# Designing a minibinder against a streptococcal bacteriocin immunity protein

The target is a bacteriocin immunity protein from Streptococcus.

Target sequence: MMLSLNNRDNMLEQIYDLILDSDISDAEREIFLEAKKQLENNSDYLYVVSNLKTSLSPLALQFKLSKKTLHFYGELQKQFPVKDKLWRPGGIFF

Starting binder: QDEEDDDDDDDDEEDEAEIFYLRAKIVVNDLYEWYENVDNPEEKEKLIDRAIQIISNLKKYPDNDDDDDLYGKLIKELIELIEKFFDDDQ

Computed backbone of the complex, before any changes:
């Protein structure tokens, strides 16, 4: 059952589970460790989500996401769609 | 009925096909979102290069069950994005 990602505690639980998964790559784990650090430093939640999406996007485009990360990324797209570039800082520089 | 039980793992195969389609759908979604939100022409060109690469990858998997509509639809969407890029470049 997929947890809602609009809740900071649910996001942290998902990130902990992803970090400990034996199937994810080192590149994926590093991305999730950074997200964990940002959440612990009380970074803006949408900023953390944006960083996750922009960091995971190159791996997704190369078909390199692990199965568990793929489902997580799909939920990020679904729950946090990019609708208008006017509110989005920076673009897709990875 | 002699070999009914040989493929009891159909759920695993369907999960894998579902995963592959999910990967491709996520990528097409991602490319369209970034293309519409990127102002830098060099970054737009990188997105188009990746769209071309993904079409090549999708063509490596011919459909054994005549499900060309699923992958064909994604390839058509990627071709439309590429065509949009060249139209915008004029």
């Amino acid at each position: 059952m997929m947890l809602s990602l609009n809740n900071r505690d649910n996001m942290l639980e998902q990130i902990y589970d992803l970090i400990l998964d034996s199937d994810i790559s080192d590149a994926e784990r590093e991305i999730f460790l950074e997200a964990k650090k940002q959440l612990e430093n009380n970074s803006d939640y949408l900023y953390v989500v944006s960083n996750l999406k922009t960091s995971l996007s190159p791996l997704a485009l190369q078909f390199k996401l692990s199965k568990k990360t793929l489902h997580f990324y799909g939920e990020l797209q679904k729950q946090f769609p990019v609708k208008d570039k006017l509110w989005r800082p920076g673009g897709i520089f990875f | 009925q002699d070999e009914e039980d040989d493929d009891d793992d159909d759920d695993d195969e369907e999960d894998e096909a579902e995963i592959f389609y999910l990967r491709a759908k996520i990528v097409v979604n991602d490319l369209y979102e970034w293309y519409e939100n990127v102002d830098n022409p060099e970054e737009k060109e990188k997105l188009i290069d990746r769209a071309i690469q993904i079409i090549s990858n999708l063509k490596k998997y011919p459909d054994n069950d005549d499900d060309d509509d699923l992958y064909g639809k994604l390839i058509k969407e990627l071709i439309e994005l590429i065509e949009k890029f060249f139209d915008d470049d004029q």

All structures and changes in binding described here are computational predictions, not experimental observations.

## The second helix and the start of the first

What does K44→L/L58→V, in the binder's second helix, do to the starting design? It gives a predicted gain and becomes the parent, the design on which later rounds build. Neither position holds a lasting contact with the target, before or after. The binder shifts, however, bringing its D30 against target L61 and its I75 and L78 against target F63. Better burial of these hydrophobic target residues may explain the gain, though neither substitution can be credited alone.

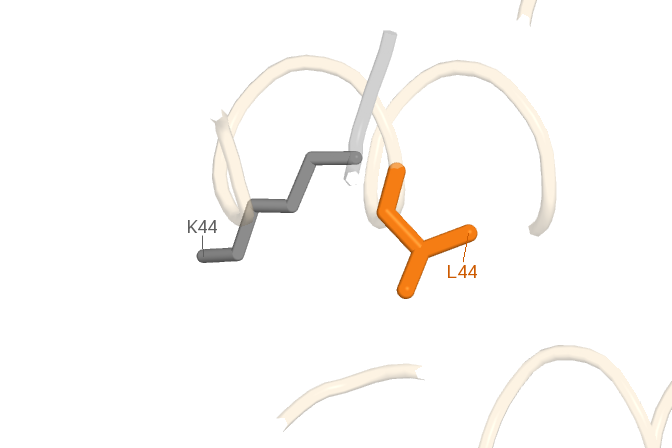
K44→L has no target residue near enough to draw; close-ups show old side chains in gray, new ones in orange and target residues in blue. The close-ups each come from a single predicted structure, whose polar contacts are dashed; the text counts only contacts that most of the models share.

How does I19→N/V27→F fare in the first helix? It ranks far lower, and the parent stays. Binder I19 lay against target K67, and V27 against target L61 and F63, but the variant cannot be placed reliably. Phenylalanine may be too large for the valine's space, or asparagine too polar to replace isoleucine.

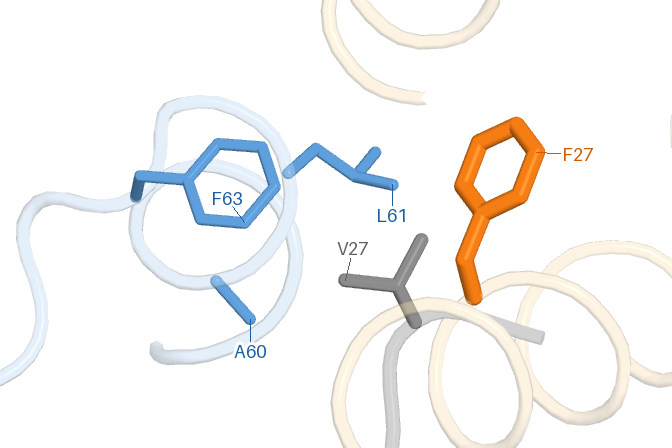
V27→F with target A60, L61 and F63.

What about L22→F/R23→K, on the same helix? The ranking is about level, so the pair is not kept. Binder F22 covers target L70 and H71 as leucine did. K23 still lies along target F63 and L70 but lacks arginine's hydrogen bond to the L65 backbone. Binder I19 also leaves target K67, and V27 leaves L61, while D30 settles against Y73. The long nonpolar stem shared by lysine and arginine may matter more than the hydrogen bond.

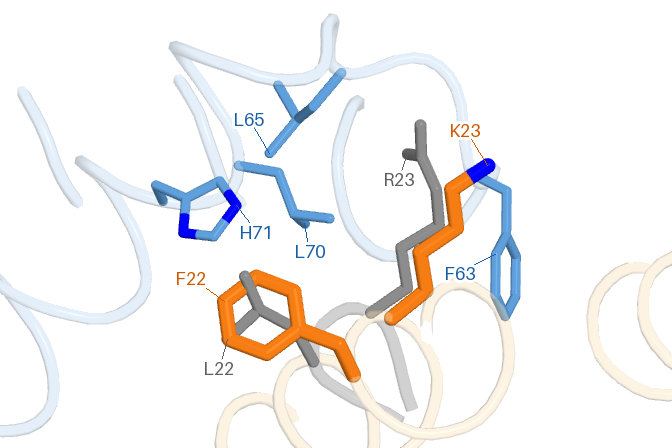
R23→K and L22→F with target F63, L65, L70 and H71.

Does I26→V, midway along the first helix, matter? Predicted binding hardly changes, and the parent stands. Valine, shorter by a carbon, gives up target G74 but retains L70, Y73 and Q77, including the backbone hydrogen bond to Q77. Binder E14 and V28 pick up target H71 and F94, respectively. The missing carbon appears dispensable.

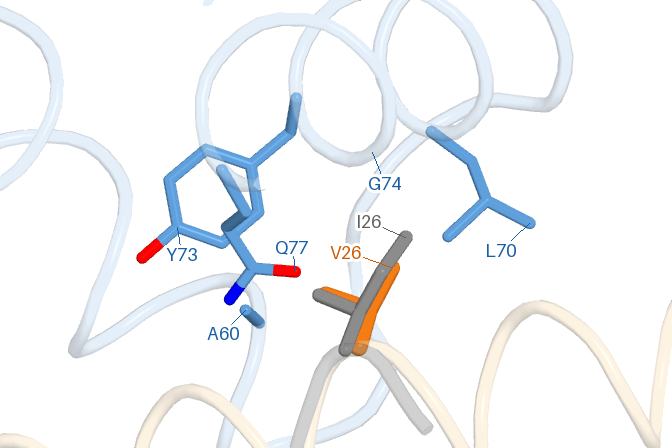
I26→V with target A60, L70, Y73, G74 and Q77.

## The third helix and its neighbors

What does the same trim do in the third helix, as I82→V? It brings a large predicted loss and is dropped. The binder's valine still reaches target L61, but the pose moves: binder W34 loses its hydrogen bond to target S57, and F86 comes away from L61. The isoleucine may therefore help set how the whole binder sits.

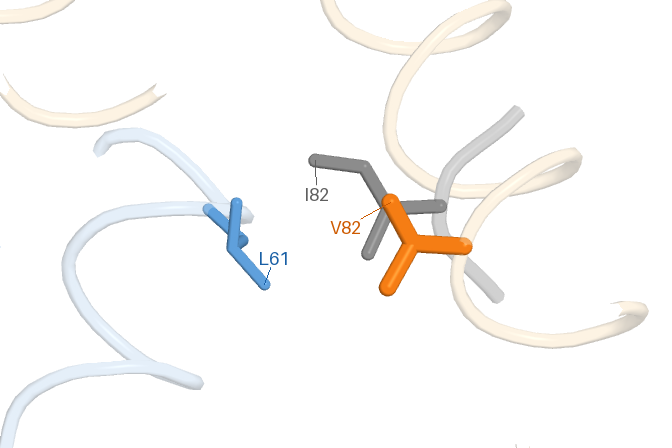
I82→V with target L61, the old binder laid onto the new pose.

How does R23→I/I75→F compare with the parent? It is a much poorer predicted binder and is discarded. Binder R23 and I75 both touched target F63, with R23 also reaching L70 and the L65 backbone. No dependable arrangement emerges for the variant. Shortening one neighbor of F63 while enlarging another may spoil the fit around its ring, but the effects cannot be separated.

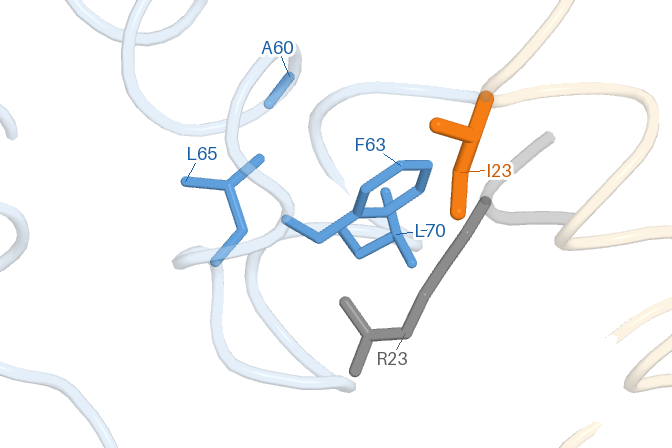
R23→I with target A60, F63, L65 and L70.

## The loop and the end of the first helix

What follows from reversing a charge in the binder's loop with D39→R? The design ranks higher and becomes the parent. Neither side chain engages the target consistently. Binder D30 gains packing against target Y73, but that also happened with L22→F/R23→K without benefit, so the contacts leave this result unexplained. One possibility is that arginine eases repulsion within a very acidic binder.

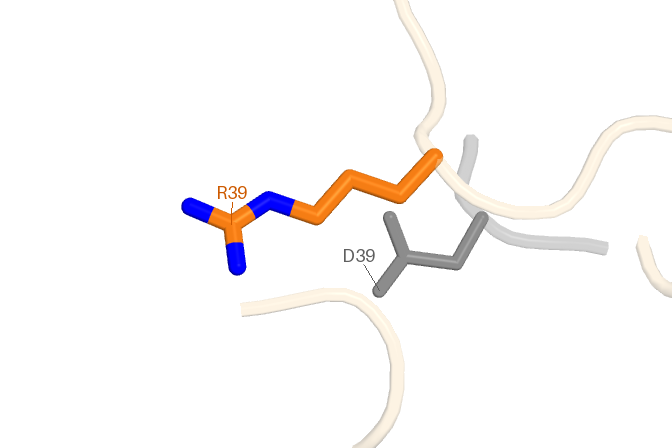
D39→R, with no target residue near enough to draw.

And E36→A/R50→T, in the loop and second helix? The result is a predicted loss, and the parent is retained. Neither original residue had a stable partner on the target; binder A36 now grazes target V82, K83 and D84, and T50 grazes L61. The binder shifts, setting its Y21 and A24 against target F93 and its N29 against F94. Meanwhile, binder I75 and L78 leave target F63, and W34 loses its bond to S57. The new contacts seem a poor exchange for the old.

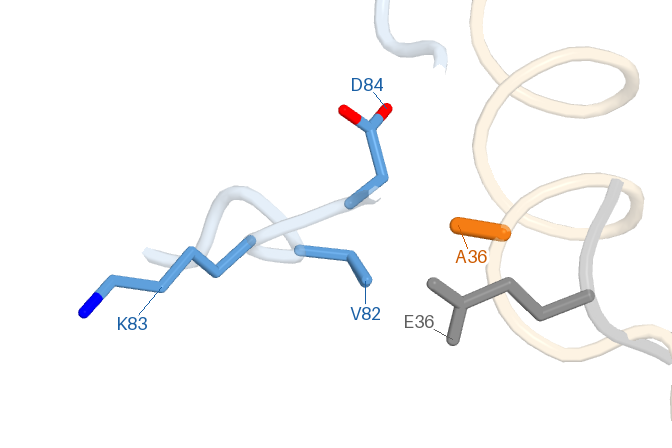
E36→A with target V82, K83 and D84.

What happens with Y32→H/L78→R, in the first and third helices? It ranks far lower and is set aside. Binder Y32 rested against target W87, R88 and I92, and L78 against F63; the variant's position on the target is uncertain. Putting a charge where leucine met an aromatic ring is plausibly costly, although the smaller, more polar histidine could contribute too.

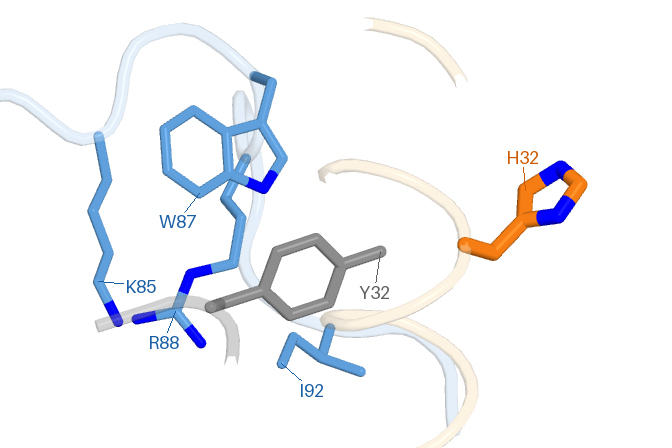
Y32→H with target K85, W87, R88 and I92, the variant laid onto the parent's pose.

## The middle of the first helix and outlying positions

How does L22→Y/V27→A rank? It comes out roughly even, leaving the parent in place. Binder Y22 lies on target L70 and H71, as leucine and phenylalanine did, suggesting room for a ring. A27 keeps target F63 but no longer reaches L61. Unless the two effects cancel, position 27 tolerates a smaller side chain.

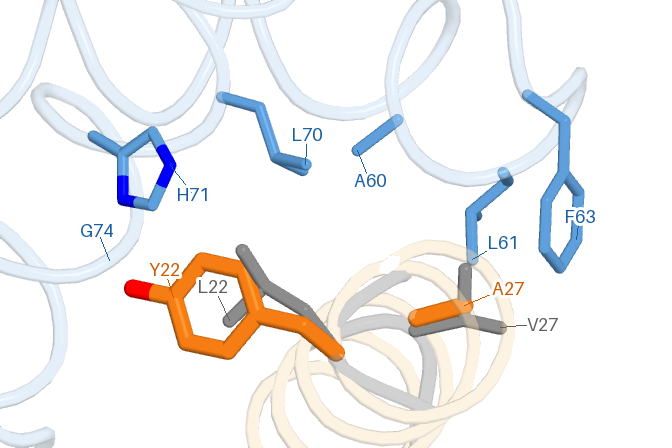
V27→A and L22→Y with target A60, L61, F63, L70, H71 and G74.

What does swapping isomers with I26→L do? It makes a poorer predicted binder, which is not kept. Leucine meets the same target residues, L70, Y73, G74 and Q77, and preserves the backbone bond to Q77. Binder N29 even adds a hydrogen bond to Q77. The contacts do not account for the loss, but shape might: isoleucine and valine branch next to the backbone, whereas leucine branches farther out.

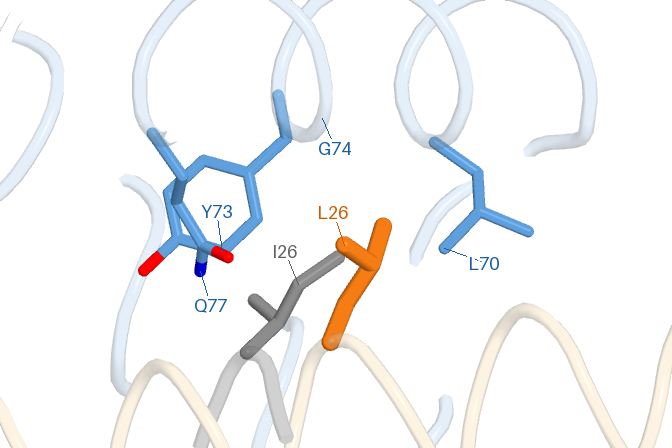
I26→L with target L70, Y73, G74 and Q77.

Does N57→R in the binder's second helix make a difference? The ranking is essentially unchanged, as is the parent. The position stays clear of lasting target contact. Binder Y32 loses target I92, and Y35 loses W87, which suggests that those particular contacts contribute little.

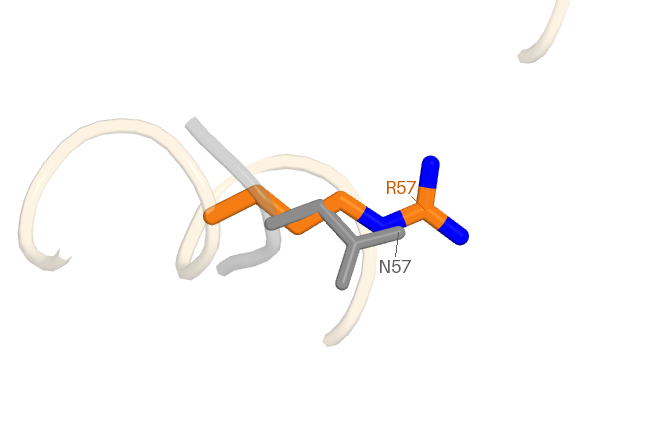
N57→R, with no target residue near enough to draw.

What is the effect of E33→H, late in the first helix? It is a predicted loss and goes no further. Histidine keeps the glutamate's contact with target V82 but, being mostly uncharged, cannot replace its salt bridge to target K53. Binder Y32 and Y35 also move from target I92 and W87 to L86. Since leaving I92 and W87 cost nothing evident in the previous round, the salt bridge is the likelier cause.

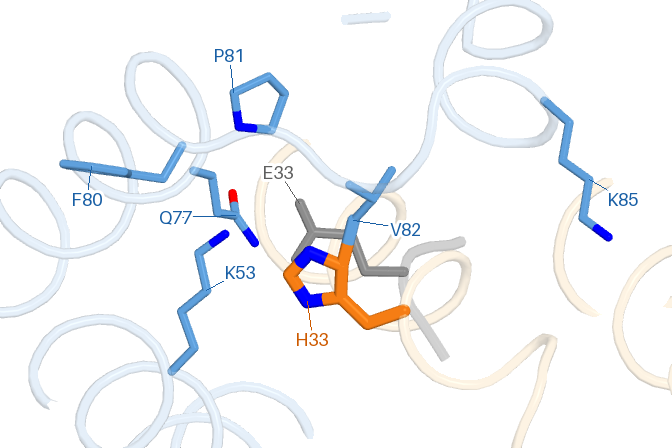
E33→H with target K53, Q77, F80, P81, V82 and K85.

How does I26→V behave now that the parent carries R39? It ranks about the same and is not adopted. The binder's valine packs against neither target G74 nor Q77 here, but it holds L70, Y73 and the backbone bond to Q77. These seem to be enough for this position.

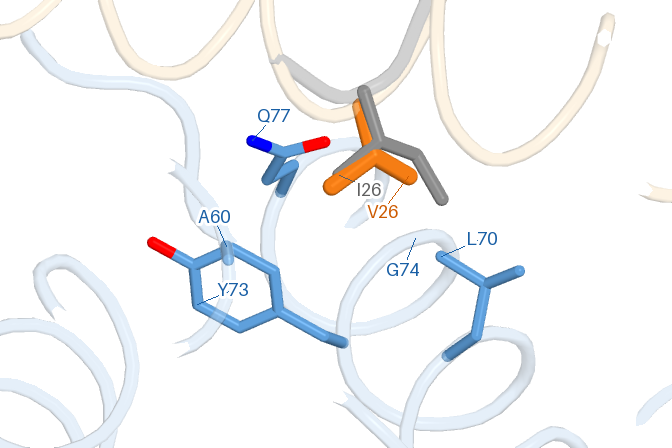
I26→V with target A60, L70, Y73, G74 and Q77.

And when it is paired, as I26→V/R50→T? There is no appreciable predicted change, so the parent remains. Binder V26 makes the same contacts as in the previous round, and neither arginine nor threonine at 50 settles against the target. R50→T thus looks harmless here, making it hard to blame alone for the loss with E36→A/R50→T.

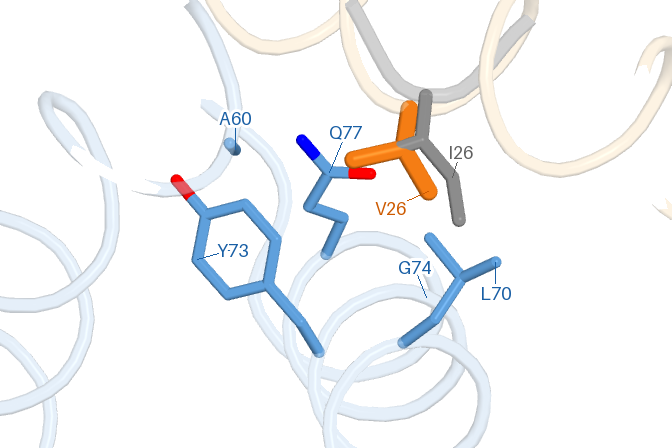
I26→V, from the paired variant, with target A60, L70, Y73, G74 and Q77.

What comes of I26→L/Y35→F, both in the first helix? The predicted loss is large, and the pair is rejected. Binder L26 loses target L70, and F35 lacks the tyrosine's contact with W87. Although binder N29 again bonds to target Q77, Y32 leaves R88, I82 leaves L61, and W34 loses its bond to S57. Leucine was already unfavorable alone; removing the tyrosine hydroxyl may compound that by helping to unsettle the wider interface.

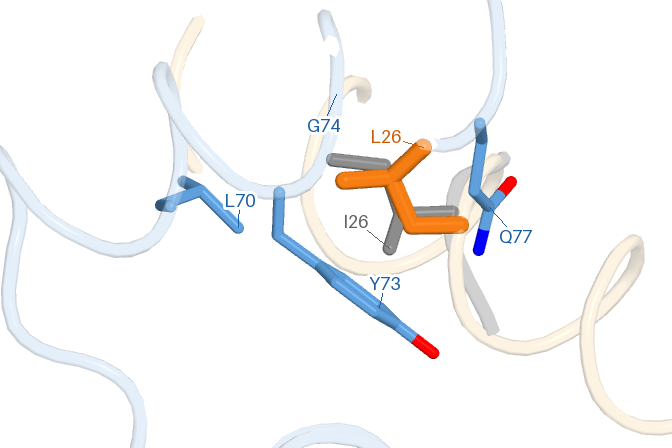
I26→L with target L70, Y73, G74 and Q77.

## Around target F63, L61 and S57

How does A24→T/E36→A, in the first helix and loop, fare? It is a better predicted binder and takes over as parent. Binder A24 only brushed target F94, whereas T24 sits against F63. Position 36 has no persistent target contact either way, and binder Y35 lets go of target W87. Threonine's added bulk beside F63 is an appealing explanation, especially as E36→A also appeared in a losing pair, but neither substitution is tested alone.

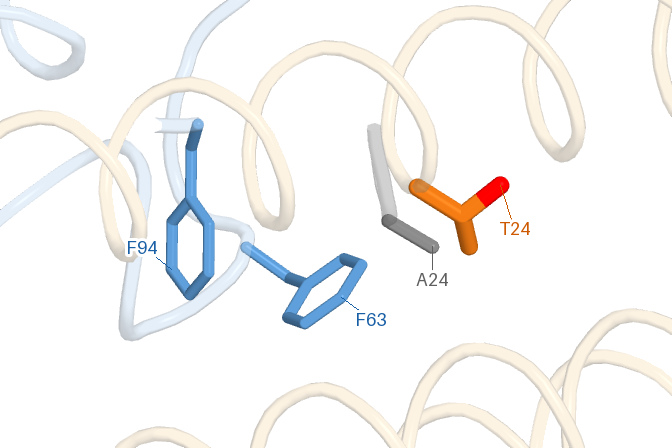
A24→T with target F63 and F94.

What does L22→I/I82→W do to this parent? It ranks far lower and is abandoned. Binder L22 covered target L70 and H71, and I82 lightly touched L61; the variant has no reliably predicted placement. With valine also unfavorable at 82, that site may need a closely matched size, which tryptophan far exceeds. Isoleucine's different branching at 22 could share the responsibility.

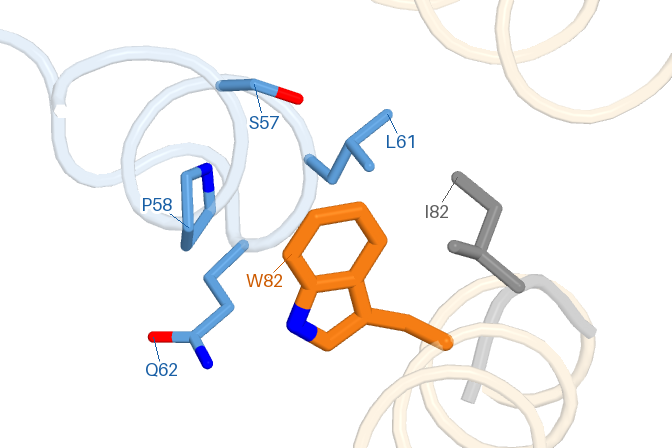
I82→W with target S57, P58, L61 and Q62, the variant laid onto the parent's pose.

What about D30→T/N57→R, in the first and second helices? It gives a predicted loss, and the parent holds. Binder D30 hydrogen-bonded to target S57 and Y73 while lying against both and L61. Threonine still touches S57 and L61 but leaves Y73 and trades those bonds for one to Q77. Binder position 57 remains uninvolved, and N57→R was neutral on the previous parent, so losing the carboxylate that bridged the target's hydroxyls is the probable cause.

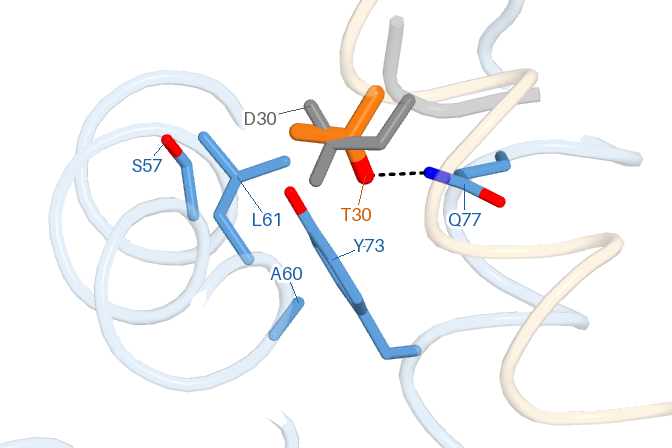
D30→T with target S57, A60, L61, Y73 and Q77.

## What the target asks of a binder

The best design carries A24→T/E36→A/D39→R/K44→L/L58→V. It ranks far higher than the start, and its interface is predicted with confidence.

Final binder: QDEEDDDDDDDDEEDEAEIFYLRTKIVVNDLYEWYANVRNPEELEKLIDRAIQIISNVKKYPDNDDDDDLYGKLIKELIELIEKFFDDDQ

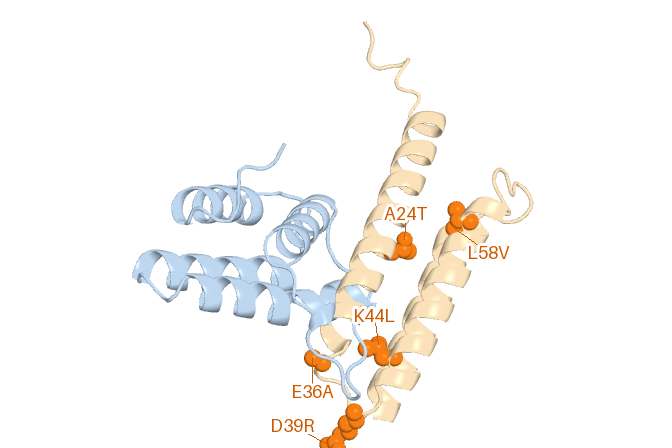
The final complex, with the target in pale blue, the binder in pale orange and side chains that differ from the start as orange spheres.

The predictions favor a largely nonpolar cover over target L61 and F63. Binder T24, V27, I75, L78, I79 and the stem of R23 gather around F63, while V27, L31 and F86 meet L61. Isoleucine is the preferred residue at binder position 82, despite its light contact. Along target L70, H71 and Y73, the models favor isoleucine or valine at binder position 26, and leucine or an aromatic ring at 22.

The favored polar partners are binder D30 for target S57 and Y73, E33 for target K53, and W34 for S57, whose hydrogen bond disappears in several lower-ranking designs. Positions away from the interface also deserve attention, since substitutions there brought predicted gains.

The predictions argue against leucine at binder position 26, valine at 82, histidine at 33 and probably threonine at 30. On the weaker evidence of paired substitutions, they also discourage large rings at 27, 75 or 82, a short branched side chain at 23, and a charge at 78 against target F63.